# Designing a nanobody against a Leuconostoc DsbA family protein

The target is a DsbA family protein from Leuconostoc. Its site consists of an exposed β-strand and the neighboring loops and helices, and the binder is a 119-residue nanobody.

Target sequence: MLSIYHFDTPLSDNCLITEQYLQKISQQIHRSHHLFFVPLINEPILKMIKDDNSSCADEPTDKASLVYRLTLDFKAAQIEGNKKARALLINLQEALTVGHQKYSRNLVINIAKKVGINITDFLYNRNSKETMQAILEDQQLAHGMMPKVQATVAIDDAVDLKTQILTDFSVNDLLPAFLPHISDDDASKKNAEASVNLA

Starting nanobody: DVQLVESGGGLVQAGGSLRLSCAASGFTFSDDDMYWGRQAPGKGREWVSGISPSGDETYYADSVKGRFTISRDNAKNTLYLQMNNLKPEDTALYYCARLVSGKISYMYWGQGTQVTVSS

Modelled complex:
């Protein structure tokens, strides 16, 4: 079992492109694995959660409020599984950055429907205390994975008692880190193709 | 070839003390950052404490600061954790870890020693 973690902040410079690459690489991994996005939040957002500020608006007016809103939406979606939650956040980030759309309640509802999220549960959970607590638990997970909390891809192999940690990485660093977990299937396909050619 | 073997865990009453040891082999112990972590039942791993190669820089999680003391003996290739004023919430599997820093870093984990604190 591999556990793959991407620790990052929604809307950071590399968050979207890293998530898109990990989604593609995950499709090529044939071992049992889980792919997790773990949102990192800054001190202003952490203070808002600890002060029990439940008034996070659906129409955020600054970047910190927008990151908090996206993080709440991600955690609410994650109740239905990591795949749906990561798809929601990828689509939201694409819409906001590449699509130049403004965040709205209608935008997130339309994306949630597209990825197959239960809308009634999502609307309840996206402002719940349980979701806010889940964000705090994610900060503890990040702290436990690395001594200095920063944008990180971590590959944890439970069998080897070893964790590969990539910080200050480019997307070009991601595929080589995963090659040991995908090359057997690709080598088998290449060998089968070579055998046909030799015949 | 790298081995990290923890010892010193057990059952202790709240308010008690334990001293954990981690015997290291298969690498140059004095070159590496060393850490203690723990995993409570049903929870993720968390860092407890860390120490620099020379022992002159230390880190403690807020939950253990003032109660736990990390140290190392580079001549004996051994890492220590002195745990005082233990609480039931300190109950966990405690493990040592070795960080090999580089362009890609690797964390090597011990198998751990169980600490159980009864109320």
């Amino acid at each position: 079992m591999l556990s793959i973690y991407h620790f990052d902040t929604p809307l950071s410079d590399n968050c979207l492109i890293t998530e898109q690459y990990l989604q593609k690489i995950s499709q090529q991994i044939h071992r049992s694995h889980h792919l997790f996005f773990v949102p990192l939040i800054n001190e202003p957002i952490l203070k808002m959660i600890k002060d029990d500020n439940s008034s996070c608006a659906d129409e955020p007016t600054d970047k910190a409020s927008l990151v908090y809103r996206l993080t709440l939406d991600f955690k609410a979606a994650q109740i239905e599984g990591n795949k749906k939650a990561r798809a929601l956040l990828i689509n939201l980030q694409e819409a906001l950055t590449v699509g130049h759309q403004k965040y709205s309640r209608n935008l997130v509802i339309n994306i949630a429907k597209k990825v197959g999220i239960n809308i009634t549960d999502f609307l309840y959970n996206r402002n719940s205390k349980e979701t806010m607590q889940a964000i705090l638990e994610d900060q503890q997970l990040a702290h436990g994975m690395m001594p200095k909390v920063q944008a990180t891809v971590a590959i944890d192999d439970a069998v080897d008692l070893k964790t590969q940690i990539l910080t200050d990485f480019s997307v070009n660093d991601l595929l080589p880190a995963f090659l040991p977990h995908i090359s057997d299937d690709d080598a088998s396909k290449k060998n089968a193709e070579a055998s046909v050619n030799l015949a | 070839d790298v081995q990290l073997v923890e010892s010193g865990g057990g059952l202790v009453q709240a308010g008690g003390s334990l001293r954990l040891s981690c015997a290291a082999s298969g690498f140059t112990f004095s070159d590496d950052d060393m850490y203690w972590g723990r995993q409570a039942p049903g929870k993720g791993r968390e860092w407890v404490s860390g120490i620099s190669p020379s022992g002159d820089e230390t880190y403690y999680a807020d939950s253990v600061k003032g109660r736990f003391t990390i140290s190392r003996d580079n001549a004996k290739n051994t890492l220590y954790l002195q745990m005082n004023n233990l609480k039931p919430e300190d109950t966990a599997l405690y493990y040592c870890a070795r960080l090999v820093s580089g362009k890609i870093s690797y964390m090597y984990w011990g198998q751990g020693t169980q600490v159980t604190v009864s109320s």

All structures here are computed, and every verdict on binding is a prediction from a modeled interface rather than a measurement. Numbering runs sequentially along each chain, without an antibody scheme.

At the start, the nanobody's CDR3 loop and adjoining framework lie alongside the target strand. Binder S105, M107 and W109 form backbone hydrogen bonds with target I165, T163 and L161, respectively. Nearby, binder W47 and Y35 meet the target's H143–P147 stretch, and binder R45 forms a salt bridge with target D156. Each trial modifies the baseline, meaning the best design so far.

Trial 1. Q: What happens with Y35→F in CDR1, plus K103→D, Y106→R and Y108→G in CDR3? A: Predicted binding is far weaker, and the baseline stays. No reliable pose emerges, so any explanation is tentative. Binder Y106 and Y108 both rested against target K162, and the substitutions remove those rings while bringing a positive charge near the lysine.

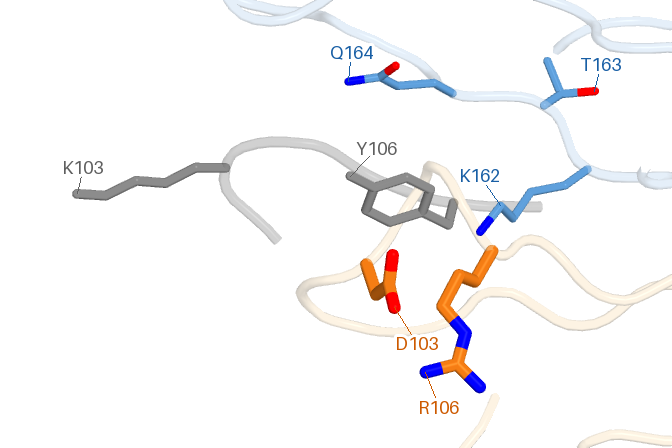
Y106→R and K103→D laid onto the baseline pose near target K162, T163 and Q164, with old side chains gray, new ones orange and target residues blue. Here and below, any dashes link polar atoms that lie close in one sampled model; the description keeps to bonds found in a majority of the models.

Trial 2. Q: How about Y59→Q in CDR2, with I104→M, S105→F and Y108→W in CDR3? A: The variant comes out far behind in the prediction. The original CDR3 residues met target Q164, I165 and K162. Their replacements may fit the strand poorly, but the pose is too uncertain to tell.

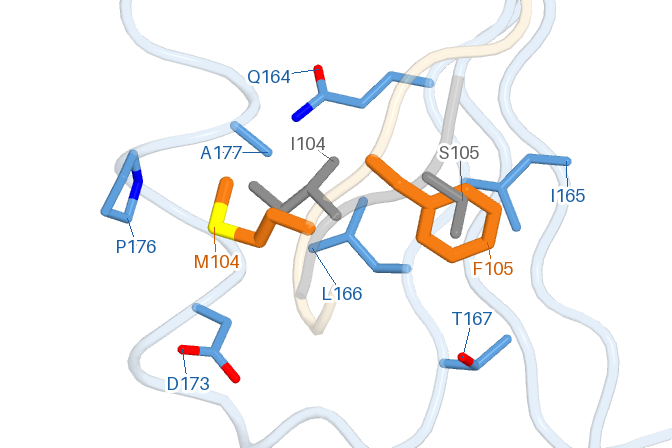
I104→M and S105→F near target Q164–T167, D173, P176 and A177.

Trial 3. Q: What does Y35→M do alone? A: It is predicted to be deleterious. The CDR1 tyrosine lay against target P147, which methionine only grazes, and binder W47 loses its hydrogen bond to the target H143 backbone. Aromatic rings stack well on proline, so methionine may be a poor substitute while that contact is in use.

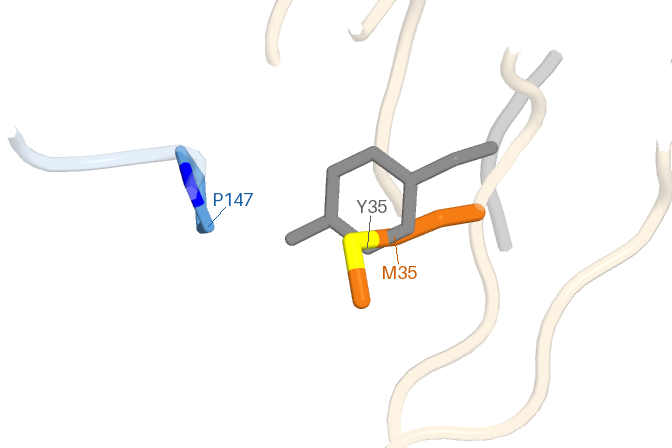
Y35→M beside target P147.

Trial 4. Q: What follows from Y59→F, I104→N, S105→T and Y108→I? A: The set is expected to reduce affinity sharply, and the nanobody cannot be placed reliably. Binder Y59 had no stable contact, whereas I104 and Y108 leaned on target Q164 and K162. Losing nonpolar surface there could matter, though no substitution is isolated.

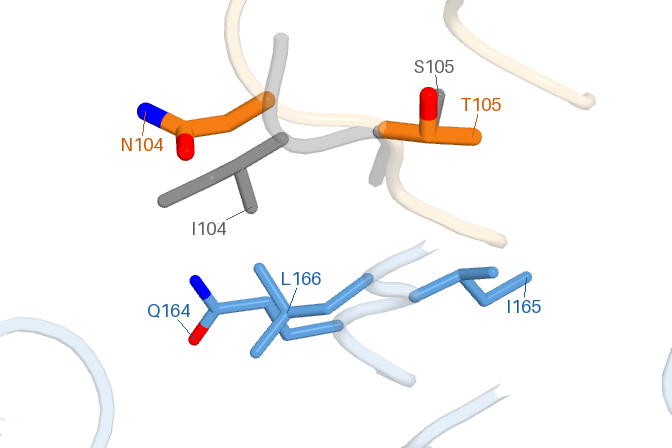
S105→T and I104→N alongside target Q164, I165 and L166.

Trial 5. Q: And K103→P, I104→T, S105→R and Y108→F, all in CDR3? A: This is expected to be a much weaker binder, again without a trustworthy pose. Binder K103 only brushed target T167, but proline there might distort the approach to the backbone pairing between binder S105 and target I165. The starting design remains the baseline.

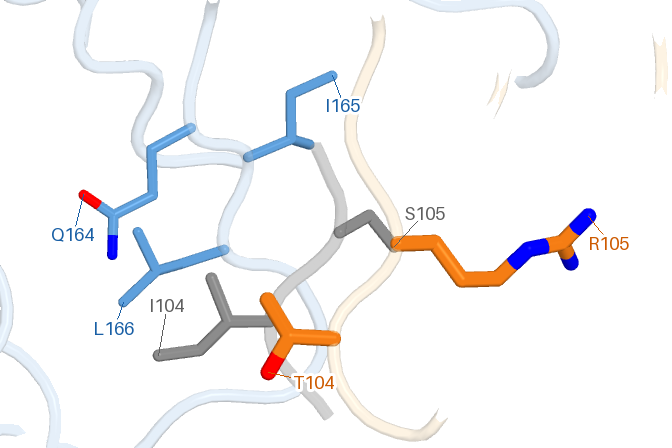
S105→R and I104→T laid onto the baseline pose beside target Q164, I165 and L166.

Trial 6. Q: What is the effect of M107→I, within the paired stretch of CDR3? A: Predicted binding is stronger, and I107 joins the baseline. Like methionine, it bonds to the backbone of target T163 and touches I165; elsewhere, binder R45 gains contact with target G144. Isoleucine branches at its β-carbon and favors extended strands, so it plausibly steadies the existing pairing.

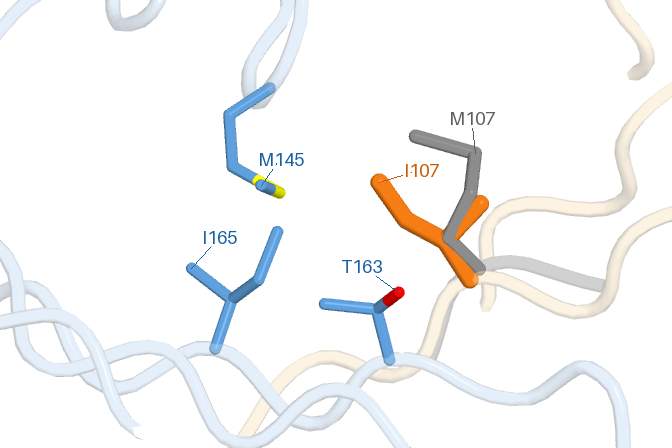
M107→I among target M145, T163 and I165.

Trial 7. Q: How does S105→Y fare? A: It comes out behind in the prediction and is dropped. Tyrosine keeps the backbone bond to target I165 and adds packing against that residue, while binder K103 gains a backbone bond with target T167. These added contacts do not explain the loss.

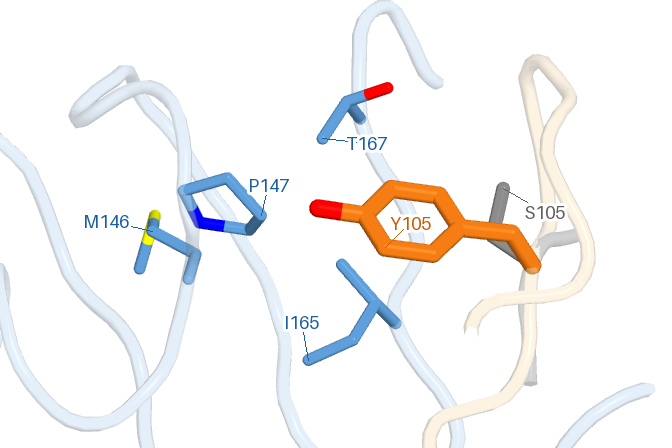
S105→Y near target M146, P147, I165 and T167.

Trial 8. Q: What about its neighbor, Y106→T? A: The substitution is expected to enhance affinity and is carried forward. Tyrosine touched target K162 and Q164; threonine keeps only K162, while binder I104 now reaches target A177. Threonine is also β-branched, and its preference for strands may be worth more here than the ring's broad surface.

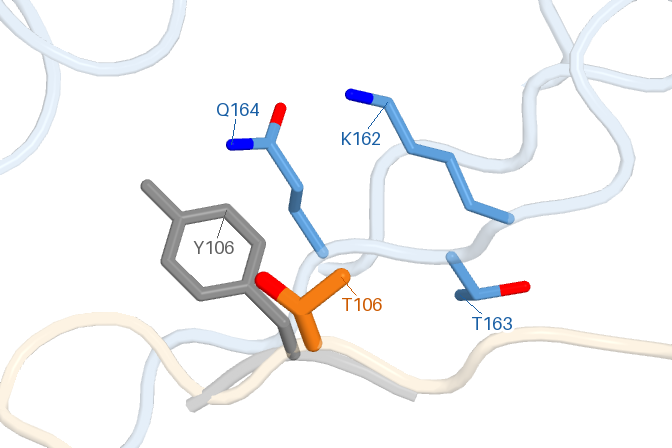
Y106→T opposite target K162, T163 and Q164.

Trial 9. Q: What does Y35→M do on this baseline? A: It is predicted to be beneficial and is kept. Unlike in trial 3, the tyrosine has no lasting target contact to lose, and methionine makes none either. Binder E46 gains contact with target G144, W47 forms a backbone bond with that glycine, and K103 bonds to the target D168 backbone. The benefit seems indirect, perhaps reflecting how the nanobody settles.

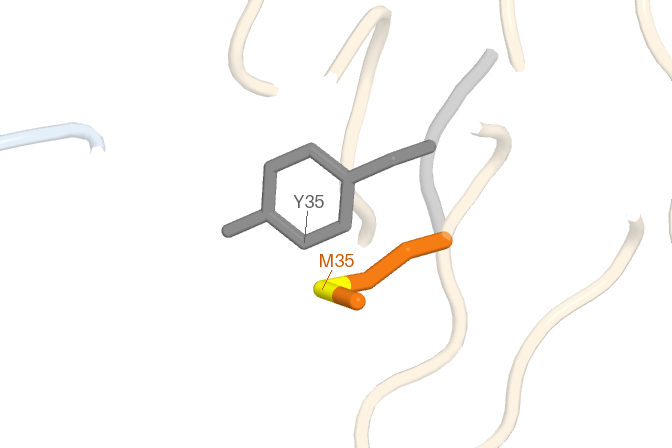
Y35→M, with no target residue close enough to be drawn.

Trial 10. Q: What comes of I104→F in CDR3? A: Predicted binding is weaker, so isoleucine stays. It nestled among target Q164, L166, P176 and A177, whereas phenylalanine meets L166 and D173. Binder K103 also stops resting against D173, suggesting that in this setting the ring intrudes on its neighbor.

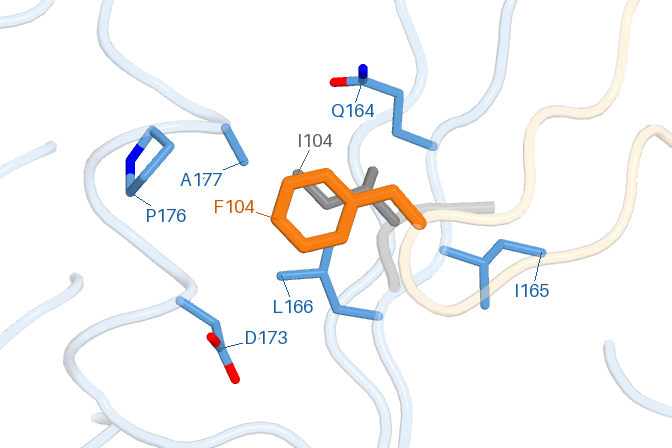
I104→F amid target Q164–L166, D173, P176 and A177.

Trial 11. Q: How do K103→H, I104→V, S105→F and I107→L act together? A: They are predicted to be strongly deleterious. Histidine loses the lysine's salt bridge to target D173 and its bond to the D168 backbone, and the shorter valine no longer reaches target P176 or A177. The backbone bonds from binder 105 and 107 survive, so the lost side-chain contacts are plausible causes.

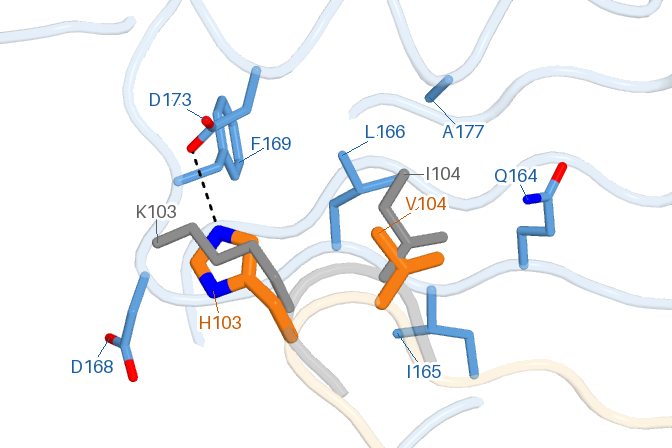
I104→V and K103→H near target Q164–L166, D168, F169, D173 and A177.

Trial 12. Q: What does S105→Y do now that T106 and M35 are in place? A: It is again expected to reduce affinity, and serine stays. The backbone bond to target I165 persists, and tyrosine adds contact with the same residue. As before, the contacts offer no clear reason.

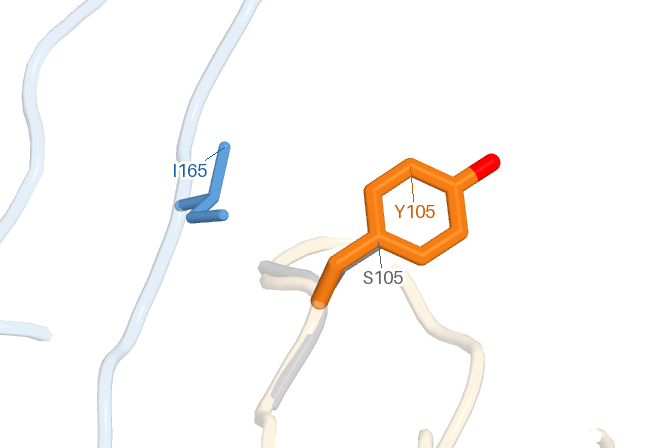
S105→Y beside target I165.

Trial 13. Q: What happens when K103→D reverses a CDR3 charge? A: The variant falls behind in the prediction. Lysine paired with target D173 and bonded to the D168 backbone, while aspartate merely skims target I165 and L166. A short, negative side chain cannot replace those interactions and is probably repelled by D173.

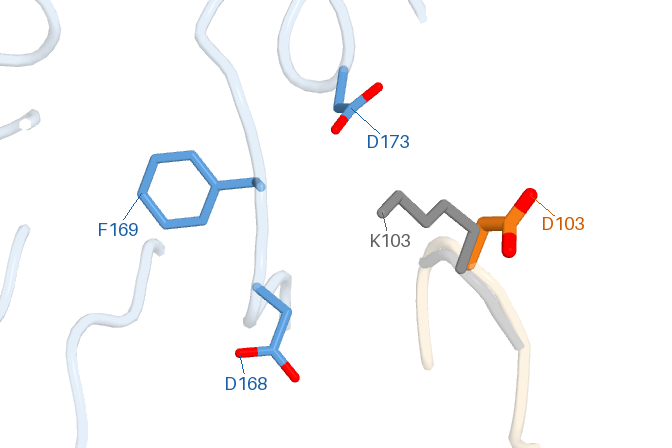
K103→D near target D168, F169 and D173.

Trial 14. Q: What about K103→R, I104→H, S105→R and I107→P? A: Predicted binding is far weaker, with no dependable pose. Arginine preserves the charge at 103, but histidine makes 104 more polar, and proline lacks the amide hydrogen used in strand pairing. Disrupting the link between binder 107 and target T163 is one possible cause.

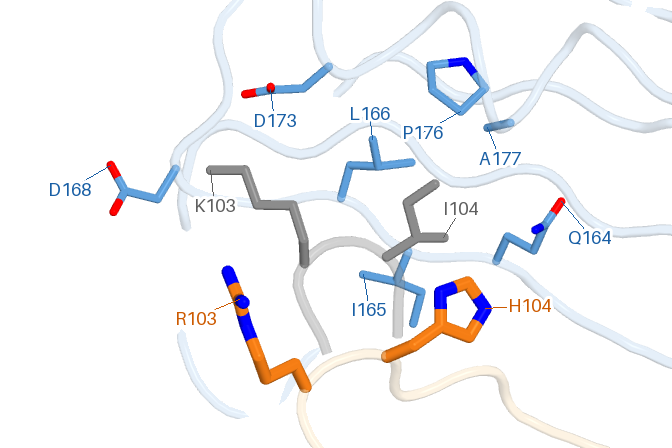
K103→R and I104→H laid onto the baseline pose near target Q164–L166, D168, D173, P176 and A177.

Trial 15. Q: Where do K103→W, I104→L, S105→H and I107→L lead? A: The result is expected to be a far weaker binder. Tryptophan trades the lysine's polar interactions for contact with target L166, P176 and A177, and L104 loses touch with P176. The backbone bonds at binder 105 and 107 hold, but the pose shifts and binder E46 leaves target G144. The new nonpolar contact apparently cannot compensate.

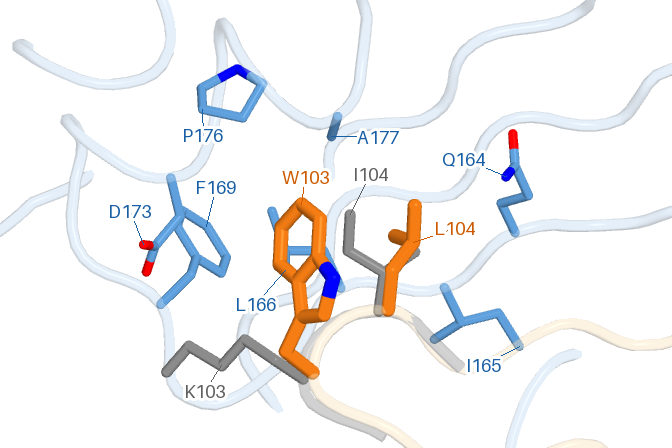
K103→W and I104→L among target Q164–L166, F169, D173, P176 and A177.

Trial 16. Q: What is the effect of T106→P? A: It is expected to reduce affinity greatly. Threonine sat against target K162, while proline hardly reaches K162 or T163. Binder I104 loses target A177, although W47 gains contact with target G144–M146. Proline's constrained backbone probably fits badly in the middle of a paired strand.

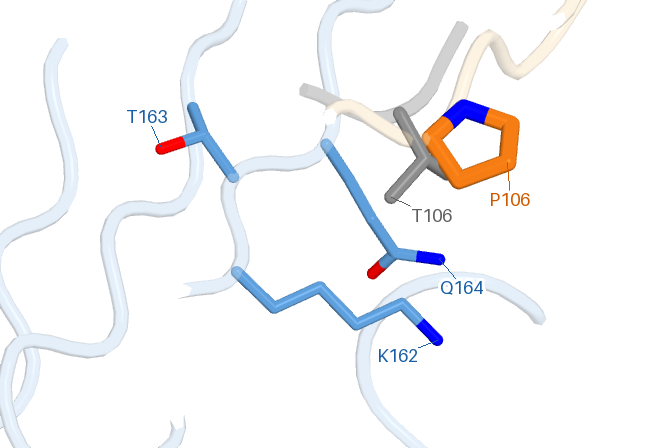
T106→P opposite target K162, T163 and Q164.

Trial 17. Q: What do D32→Y in CDR1 and S101→K, I104→F and S105→Y in CDR3 do together? A: The combination comes out ahead in the prediction and becomes the baseline. Binder F104 meets target L166, F169 and D173, giving up Q164, P176 and A177, and Y105 keeps the backbone bond to target I165. Binder K103 retains only its salt bridge, and I107 loses contact with I165. Positions 32 and 101 have no stable target contact before or after. Since I104→F and S105→Y each fell behind alone, their effects appear to depend on context. A more positive net charge might help, but the contacts do not settle the cause.

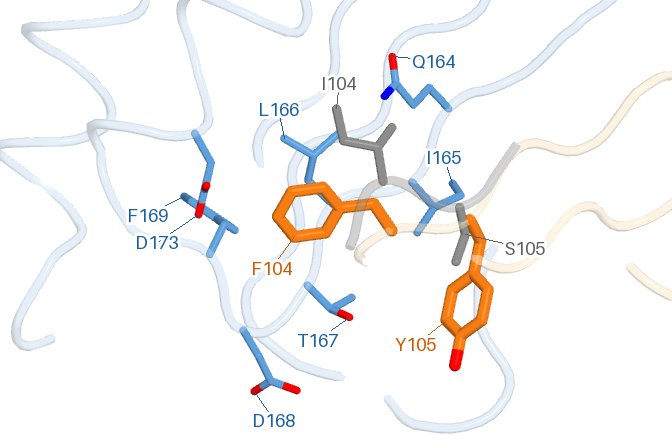
I104→F and S105→Y beside target Q164–F169 and D173.

The best design overall is that of trial 17, which carries D32→Y, Y35→M, S101→K, I104→F, S105→Y, Y106→T and M107→I. Its modeled interface is confident, and its predicted binding is far stronger than the starting nanobody's.

Final nanobody: DVQLVESGGGLVQAGGSLRLSCAASGFTFSDYDMMWGRQAPGKGREWVSGISPSGDETYYADSVKGRFTISRDNAKNTLYLQMNNLKPEDTALYYCARLVKGKFYTIYWGQGTQVTVSS

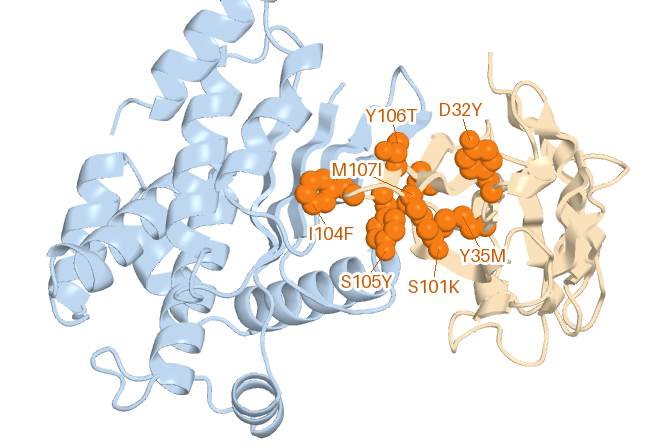
The whole final complex, with the target pale blue, the binder pale orange and side chains that differ from the start as orange spheres.

What does this target want from a binder? The predictions favor a partner strand, with binder 105, 107 and 109 bonding to the backbone of target I165, T163 and L161. They favor β-branched residues within it, threonine at 106 and isoleucine at 107. The aromatic Y108 and W109 remain against target K162, and framework E46 and W47 against target G144, although none of these was tested alone.

Beside the strand, the predictions favor lysine at binder 103 facing target D173, and a hydrophobic residue at 104 over target L166. Isoleucine at 104 and serine at 105 are preferred to single aromatic replacements, while F104 and Y105 come out ahead only together and alongside Y32 and K101. Methionine at 35 is likewise favored only once tyrosine no longer rests on target P147.

The predictions argue against proline in the paired strand and a negative charge at 103. They also counsel against replacing much of binder 103–108 at once: every variant with three or more substitutions there comes out far behind.